Nanobody design against a C-type lysozyme inhibitor domain-containing protein

The target is a C-type lysozyme inhibitor domain-containing protein, or possibly one domain of it: MAPTSIRLPEPFIGRWDASPEACKATSEMRLIITQTGLTFWESAGRISAVTITRPDDVTVQADFSGEGEQWQRRLHLVLSADNQTLTIDDGKGGVRKRCP

The starting nanobody, numbered sequentially like the target, is: QVQLVESGGGLVQTGGSLRLSCAASGRTSSIRLMGWFRQAPGKEREFVSSIYRGSGRTFYANSVKGRFTISRDNAKNTVYLQMNSLKAEDTAVYYCAAGEGIPGLLYRPQGYDYWGQGTQVTVSS

Folding the sequences together gives this model.
Amino acid sequence: MAPTSIRLPEPFIGRWDASPEACKATSEMRLIITQTGLTFWESAGRISAVTITRPDDVTVQADFSGEGEQWQRRLHLVLSADNQTLTIDDGKGGVRKRCP
Amino acid sequence: QVQLVESGGGLVQTGGSLRLSCAASGRTSSIRLMGWFRQAPGKEREFVSSIYRGSGRTFYANSVKGRFTISRDNAKNTVYLQMNSLKAEDTAVYYCAAGEGIPGLLYRPQGYDYWGQGTQVTVSS
Repeated sequence: MAPTSIRLPEPFIGRWDASPEACKATSEMRLIITQTGLTFWESAGRISAVTITRPDDVTVQADFSGEGEQWQRRLHLVLSADNQTLTIDDGKGGVRKRCP
Repeated sequence: QVQLVESGGGLVQTGGSLRLSCAASGRTSSIRLMGWFRQAPGKEREFVSSIYRGSGRTFYANSVKGRFTISRDNAKNTVYLQMNSLKAEDTAVYYCAAGEGIPGLLYRPQGYDYWGQGTQVTVSS
């Protein structure tokens, strides 16, 4: 079993969006990652656990809420070697680029 | 497995109204979100509207806000799209979509697991 933590590797932290152009205009794929949560366009997840397989490969357990809905979700986050591309759930959860 | 069946499409004049229905059947317990996409010839499938089954929270594309209203009847596993003040640019095949609602992908087709066959809406002058 990989170690469980409450702290994300730092390269995951930041602003992410569909493309460099989307970063400037902000799109519905925007994602803000902090040590406490994941903020998507329509919903937000409060991080309750982080399982680190490698510094660029983690699973996050989060308690999500979006106006009137509450649910739990596990998200698999993987960074590219240059830390500029974030893939969620092998692409099913989207592929995002880091915003400067 | 889930099946989605749309109905209510047709021909209508500019300024007119149409009401689309989508009934879900099968293993519907995993469906948290239902909605509509549309595709005009030569264009990509685009988001129109969706609604959460539990809370009833709704989402609309900017191009349809104020004109289209989505609603649900959970007892019938059915969602409705009331389309008012129709314009020529609303002409498209309208597809019902459903799924768990993947975070950050509610406005994209890849965020939905199940799809209907589509119903044609044609708006003429």

Every structure and effect on binding described here comes from a structure prediction model and is at best a plausible estimate, since nothing has been measured.

The first design changes G to A at position 54, in the binder's CDR2, and predicted binding is about the same. Glycine only grazes target E69, and alanine does likewise, so the added methyl group appears to find nothing useful to do. The starting design is kept.

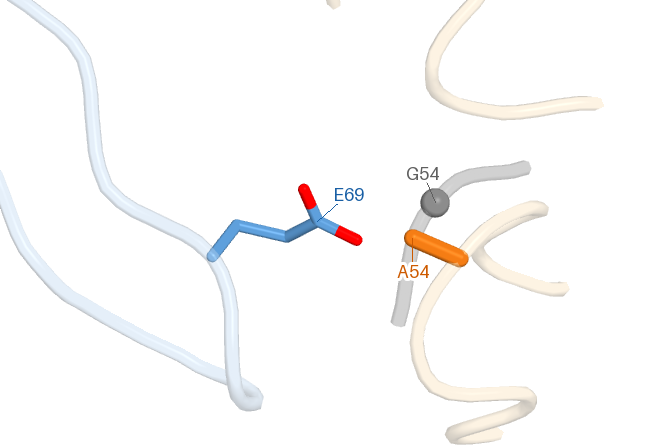
G to A at position 54 beside target E69, with the old side chain in gray, the new one in orange and target residues in blue. Only one of the repeated predictions is pictured each time, with dashes for its possible hydrogen bonds; the description keeps to bonds found in a majority of the models.

Changing L to I at position 106, in CDR3, is expected to help. Both side chains lie against target E42. Elsewhere, binder F59 gains contact with E42 while binder Y52 loses its packing against target E69. Isoleucine branches closer to the backbone, which may seat the loop a little differently. This becomes the best design so far.

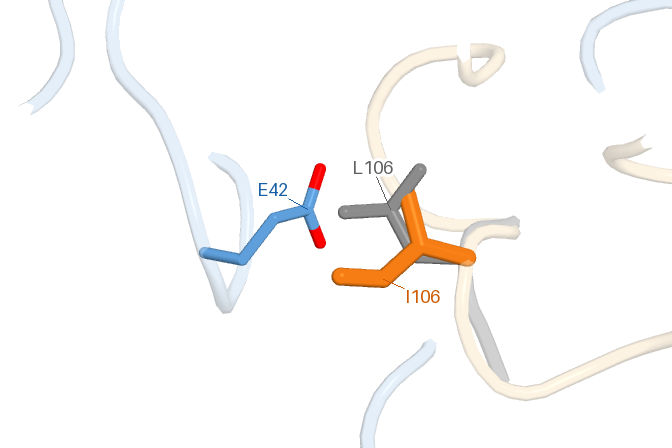
L to I at position 106, with target E42.

With L to F at position 105, in CDR3, the nanobody is predicted to bind much more weakly. Leucine rests against target M29 and G93, whereas the phenylalanine variant cannot be placed reliably on the target. A rigid aromatic ring may be too bulky for a spot so close to the target's backbone. L105 stays.

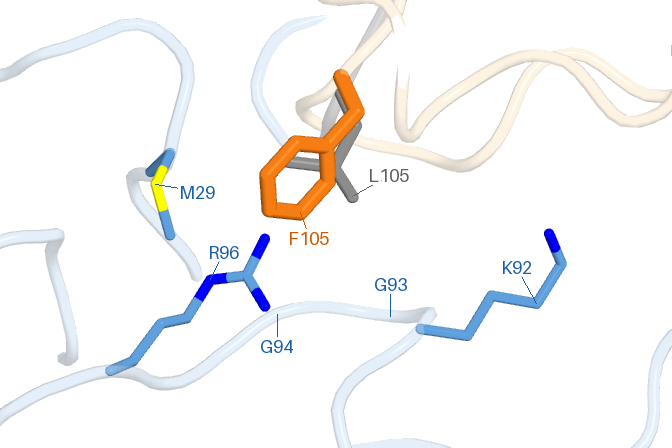
L to F at position 105, with target M29, K92, G93, G94 and R96.

Replacing Y with F at position 107, also in CDR3, leaves predicted binding essentially unchanged. Tyrosine touches target E28 and W41, and phenylalanine keeps only the E28 contact. Neither the hydroxyl nor the contact with W41 seems to count for much in this setting, and the replacement is not carried forward.

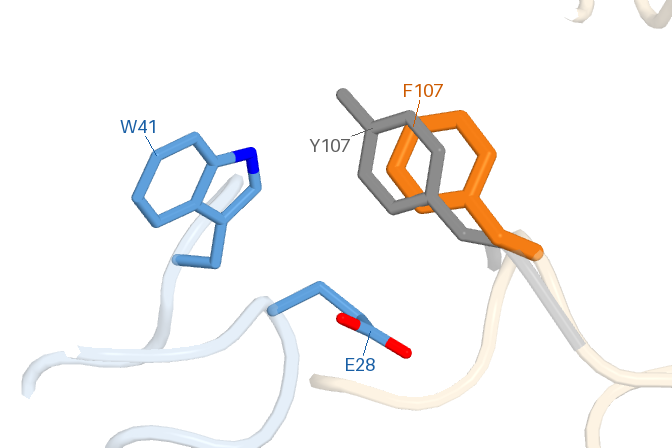
Y to F at position 107, with target E28 and W41.

The replacement of G with H at position 104, in CDR3, is computed to be strongly unfavorable. The glycine backbone forms a hydrogen bond to target E42, and with histidine no dependable bound arrangement emerges. There may be no room for a ring where the loop comes this close to the target. Glycine is retained.

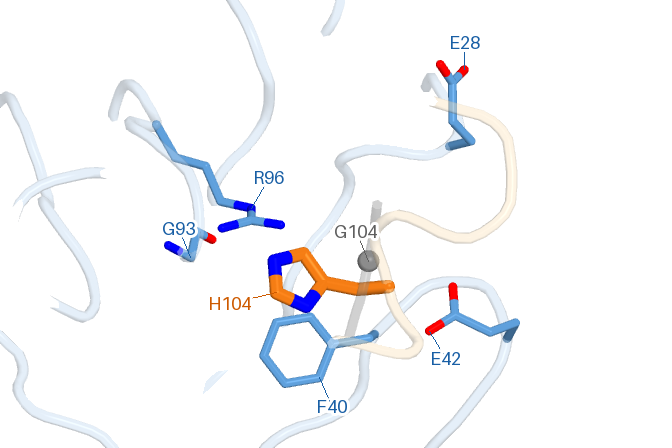
G to H at position 104, laid onto the earlier design's pose, with target E28, F40, E42, G93 and R96.

A design with G to D at position 104 underperforms badly in silico and is dropped. Its position on the target is uncertain, so there are no new contacts to compare with glycine's hydrogen bond to target E42. Repulsion between the two acidic side chains could contribute, although charge would not account for the histidine result.

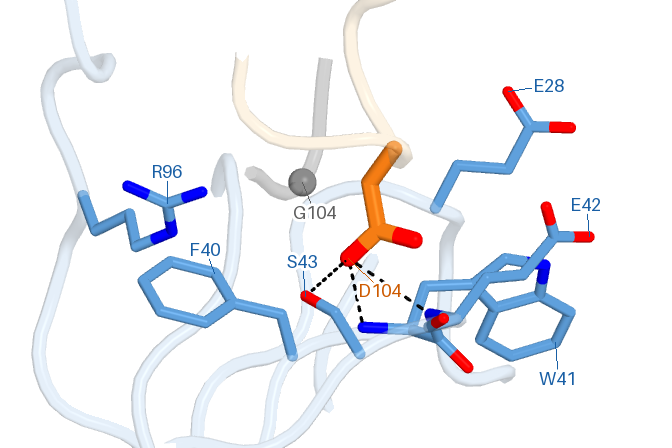
G to D at position 104, with target residues including E28, E42 and R96.

For G to S at position 104, predicted binding is again far weaker. Even this small, neutral residue leaves no convincing complex in place of the one where glycine bonds to target E42. Taken together, the three replacements suggest that the position lacks space for a side chain, or needs a backbone shape that glycine adopts most easily. G104 stays.

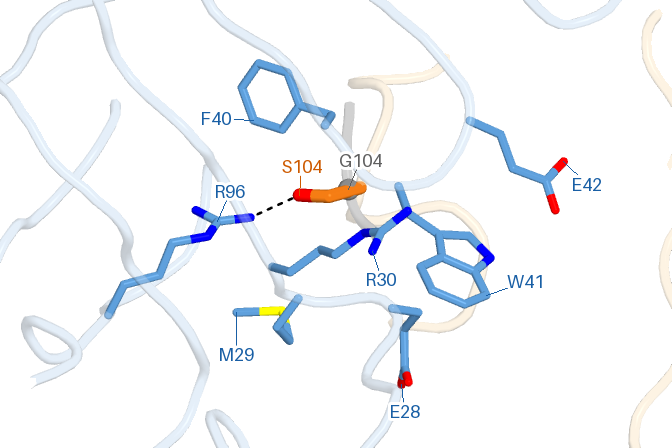
G to S at position 104, with target residues including F40, W41 and E42.

Changing R to E at position 32, in CDR1, makes little difference to predicted binding. Arginine lies against target W71, while glutamate has no consistent partner, and binder Q110 also loses its hydrogen bond to the backbone of target G91. Tolerance of a charge reversal suggests that R32 contributes little at this stage. The best design so far keeps arginine.

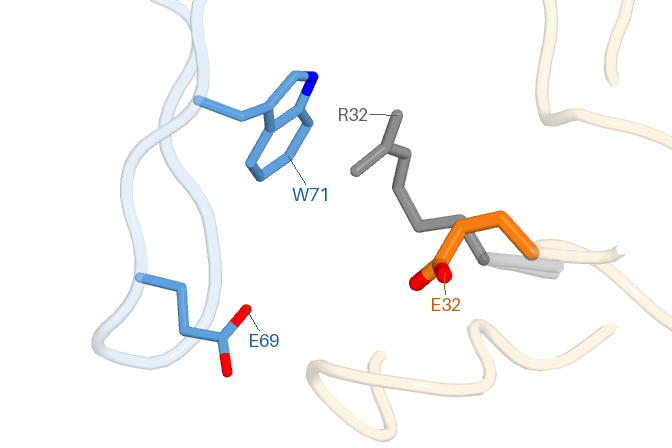
R to E at position 32, with target E69 and W71.

The next design has P to L at position 103, in CDR3, and is predicted to bind more tightly. Proline sits against target F40, F64 and R73. Leucine meets target F40, L75 and G93, and its backbone forms hydrogen bonds to target E42 and R96. Removing the proline ring frees a backbone NH and relaxes the loop, which plausibly allows this bonding.

Other contacts shift too. Binder R32 now touches target E69, binder R53 forms a salt bridge with it, and binder S55 gains a hydrogen bond to target E67. Binder R57, F59 and I106 give up contacts with target E42. L103 is carried forward.

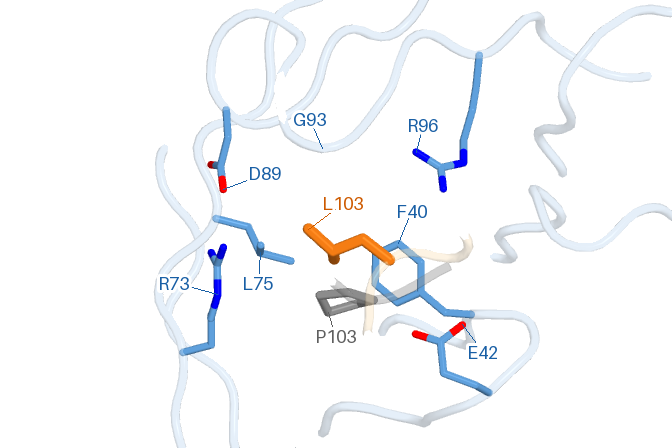
P to L at position 103, with target residues including F40, E42, L75 and R96.

One design combines Y to W at position 52 and G to D at position 54, both in CDR2, with L to F at position 105. The combination is expected to hurt greatly. Beforehand, binder Y52 lies against target E42 and E67, the G54 backbone bonds to target E69, and L105 fits against target M29, G93 and G94. Afterward, no trustworthy placement is found. F105 was already very unfavorable alone and may be sufficient to explain this, so the other two replacements cannot be judged. None is kept.

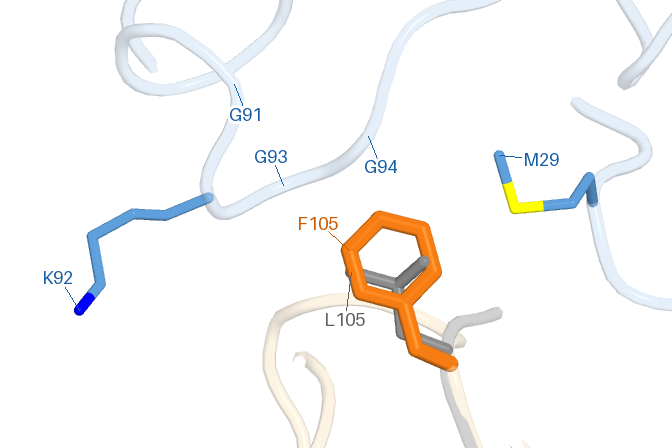
L to F at position 105, laid onto the earlier design's pose, with target M29, G91, K92, G93 and G94.

With L to G at position 103, the design performs about as well in silico as the best design so far. Glycine loses the side-chain contacts with target F40, L75 and G93 but preserves the backbone hydrogen bonds to target E42 and R96. The salt bridge from binder R32 to target E69 also goes. This suggests that leucine's advantage over proline owes more to the backbone than to hydrophobic packing. L103 remains.

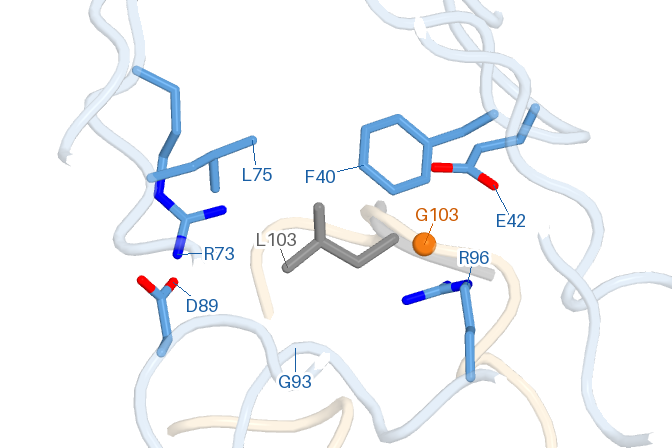
L to G at position 103, with target residues including F40, E42, L75 and R96.

A change of I to L at position 102, in CDR3, is computed to be favorable. Isoleucine contacts target W71 and R73. Leucine keeps W71, trades R73 for target E42 and E67, and makes a backbone hydrogen bond to target S43. Binder Y52 gains a hydrogen bond to E42 and binder I106 touches E42 again, while binder L103 leaves target G93. Moving the branch point outward probably lets a side chain of the same size fit this surface better. L102 joins the best design so far.

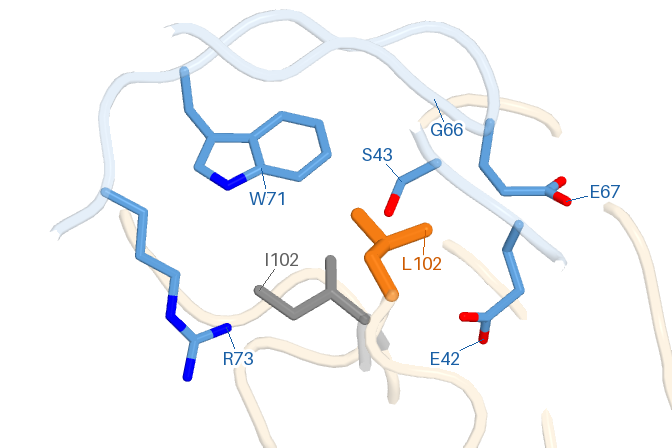
I to L at position 102, with target E42, S43, G66, E67, W71 and R73.

When G to A at position 54 is tried on this new background, predicted binding is weaker. Glycine's backbone hydrogen bond to target E69 gives way to simple packing by alanine. Binder R53 loses its salt bridge with E69, and binder L103 its backbone bond to target E42. The methyl contact apparently does not repay these polar losses, and the design is set aside.

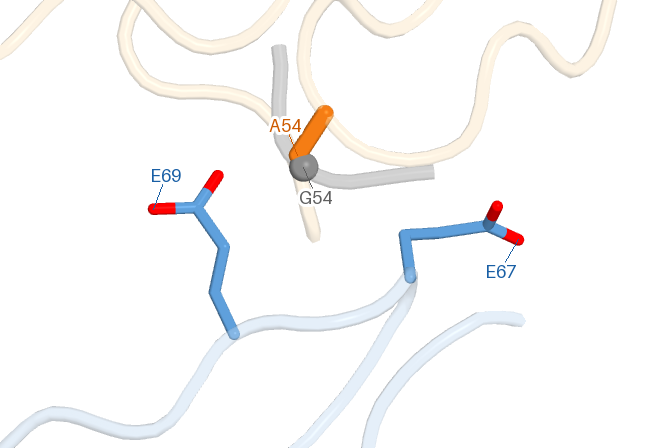
G to A at position 54, with target E67 and E69.

Another design makes three replacements: S to G at position 55 in CDR2, and E to D at position 100 and L to I at position 102 in CDR3. It is predicted to bind more weakly. G55 holds the backbone hydrogen bond to target E67 but lacks serine's side-chain bond and packing there. D100 preserves the salt bridge with target R73. I102 keeps target S43 and W71 but exchanges E42 and E67 for R73, and binder R108 gains a salt bridge with target E28. Reduced contact around E67 is a plausible cause, though no single replacement can be blamed. All three are discarded.

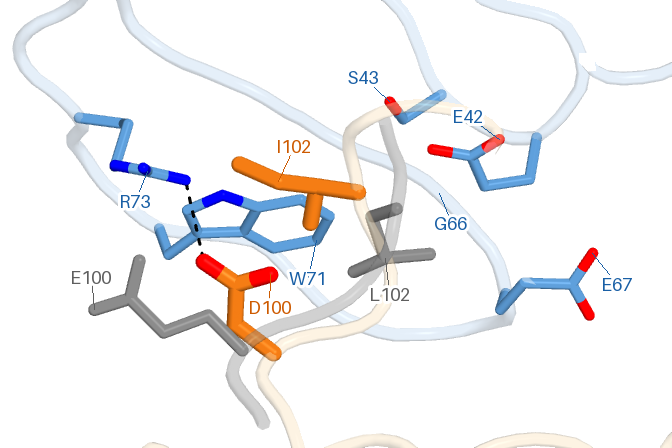
L to I at position 102 and E to D at position 100, with target residues including E42, E67, W71 and R73.

Tried again, Y to F at position 107 outperforms the best design so far in silico. Either ring lies against target E28, and the only other difference is that binder I106 loses contact with target E42. These contacts do not explain the gain. F107 is carried forward.

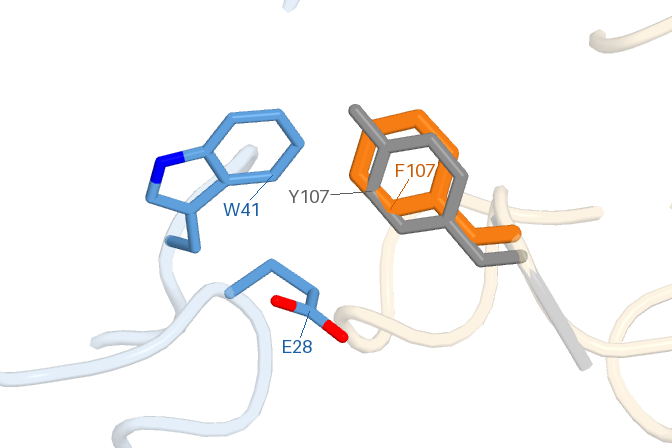
Y to F at position 107, with target E28 and W41.

Changing I to V at position 106 is expected to hurt. Both residues touch target W41, while binder L102 gains contact with target G66 and binder F107 with W41. Valine is one carbon smaller, but no contact is lost, so the reason for the setback is unclear. The best design so far is unchanged.

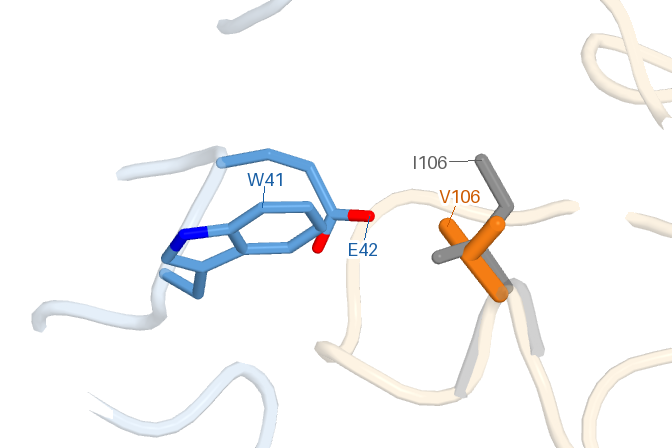
I to V at position 106, with target W41 and E42.

A design combining G to A at position 54, G to A at position 101 and I to V at position 106 is predicted to bind more tightly. A54 exchanges glycine's backbone bond to target E69 for packing against target G68 and E69. In CDR3, A101 rests on target R73, which glycine scarcely reached, and V106 stays on target W41. Binder L103 gains target F64, while binder E100 loses its salt bridge with R73.

A54 and V106 were each unfavorable when last tried alone. A101 may help by adding contact and stiffening the loop, but it is never tested separately, so the gain belongs to the combination. All three replacements are kept.

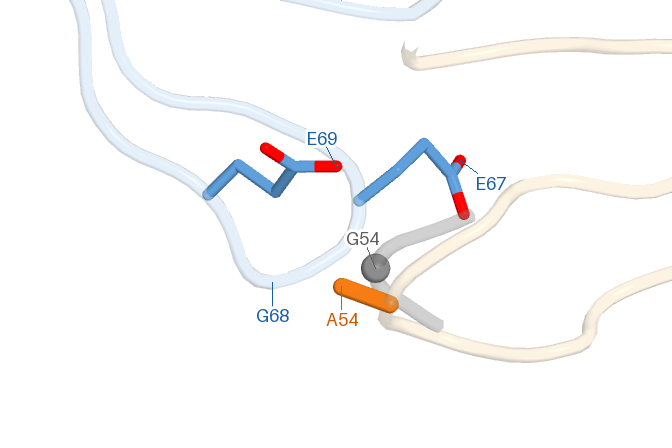
G to A at position 54, with target E67, G68 and E69.

On its own, S to G at position 55 is computed to be roughly neutral. Serine packs against target E67 and hydrogen-bonds to it through both backbone and side chain, whereas glycine only brushes it. Those interactions seem dispensable here, perhaps because other binder residues also engage E67. S55 is retained.

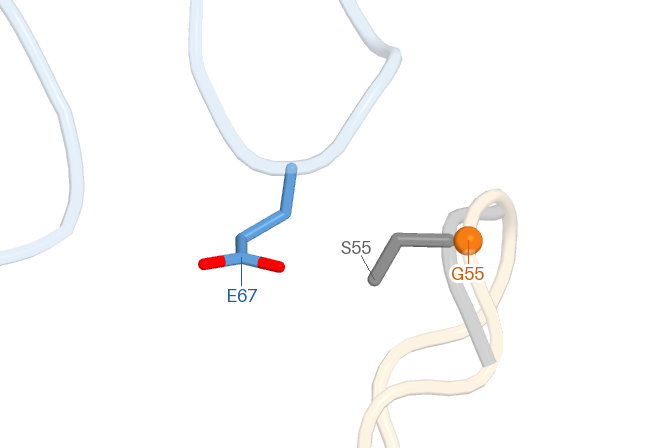
S to G at position 55, with target E67.

The best design overall carries A54, A101, L102, L103, V106 and F107. It has a confidently modelled interface and is predicted to bind far more tightly than the starting nanobody.

Its sequence is: QVQLVESGGGLVQTGGSLRLSCAASGRTSSIRLMGWFRQAPGKEREFVSSIYRASGRTFYANSVKGRFTISRDNAKNTVYLQMNSLKAEDTAVYYCAAGEALLGLVFRPQGYDYWGQGTQVTVSS

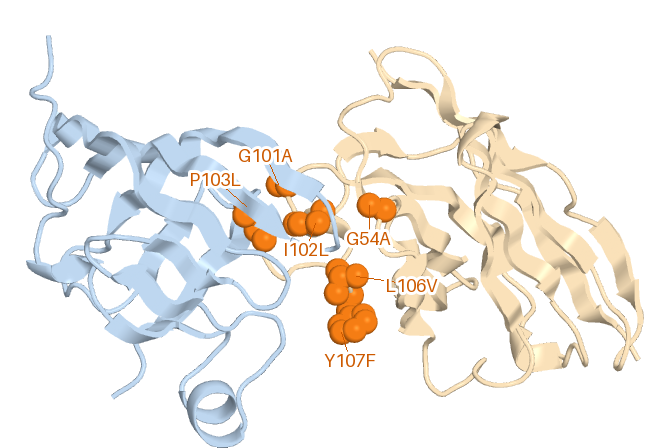
The whole final complex, with the target in pale blue, the binder in pale orange and side chains that differ from the start as orange spheres.

Against this target, the predictions favor a largely hydrophobic CDR3 stretch whose backbone is free to hydrogen-bond to target E42, S43 and R96. Leucine is preferred to isoleucine at binder position 102, against target E42, E67 and W71. At 103, leucine reaches target F40, F64 and L75, but glycine does about as well, so an available backbone seems to matter most. Glycine at 104 and leucine at 105, the latter against target M29, G93 and G94, tolerate none of the replacements tried. Phenylalanine at 107 matches or beats tyrosine beside target E28. Alanine at 54 and 101 with valine at 106 is favored as a set.

Around this core, the modelled binder meets acidic target residues with basic and polar ones: R32 and R53 pair with target E69, R57 with target E67, and Y52 with target E42. Binder D113 likewise complements target K92. Not every such contact appears essential, since R32 and S55 could each be replaced with little predicted cost when tested alone. The predictions argue against proline at 103, against A54 or V106 introduced singly, and most strongly against a side chain at 104 or a bulky ring such as phenylalanine at 105.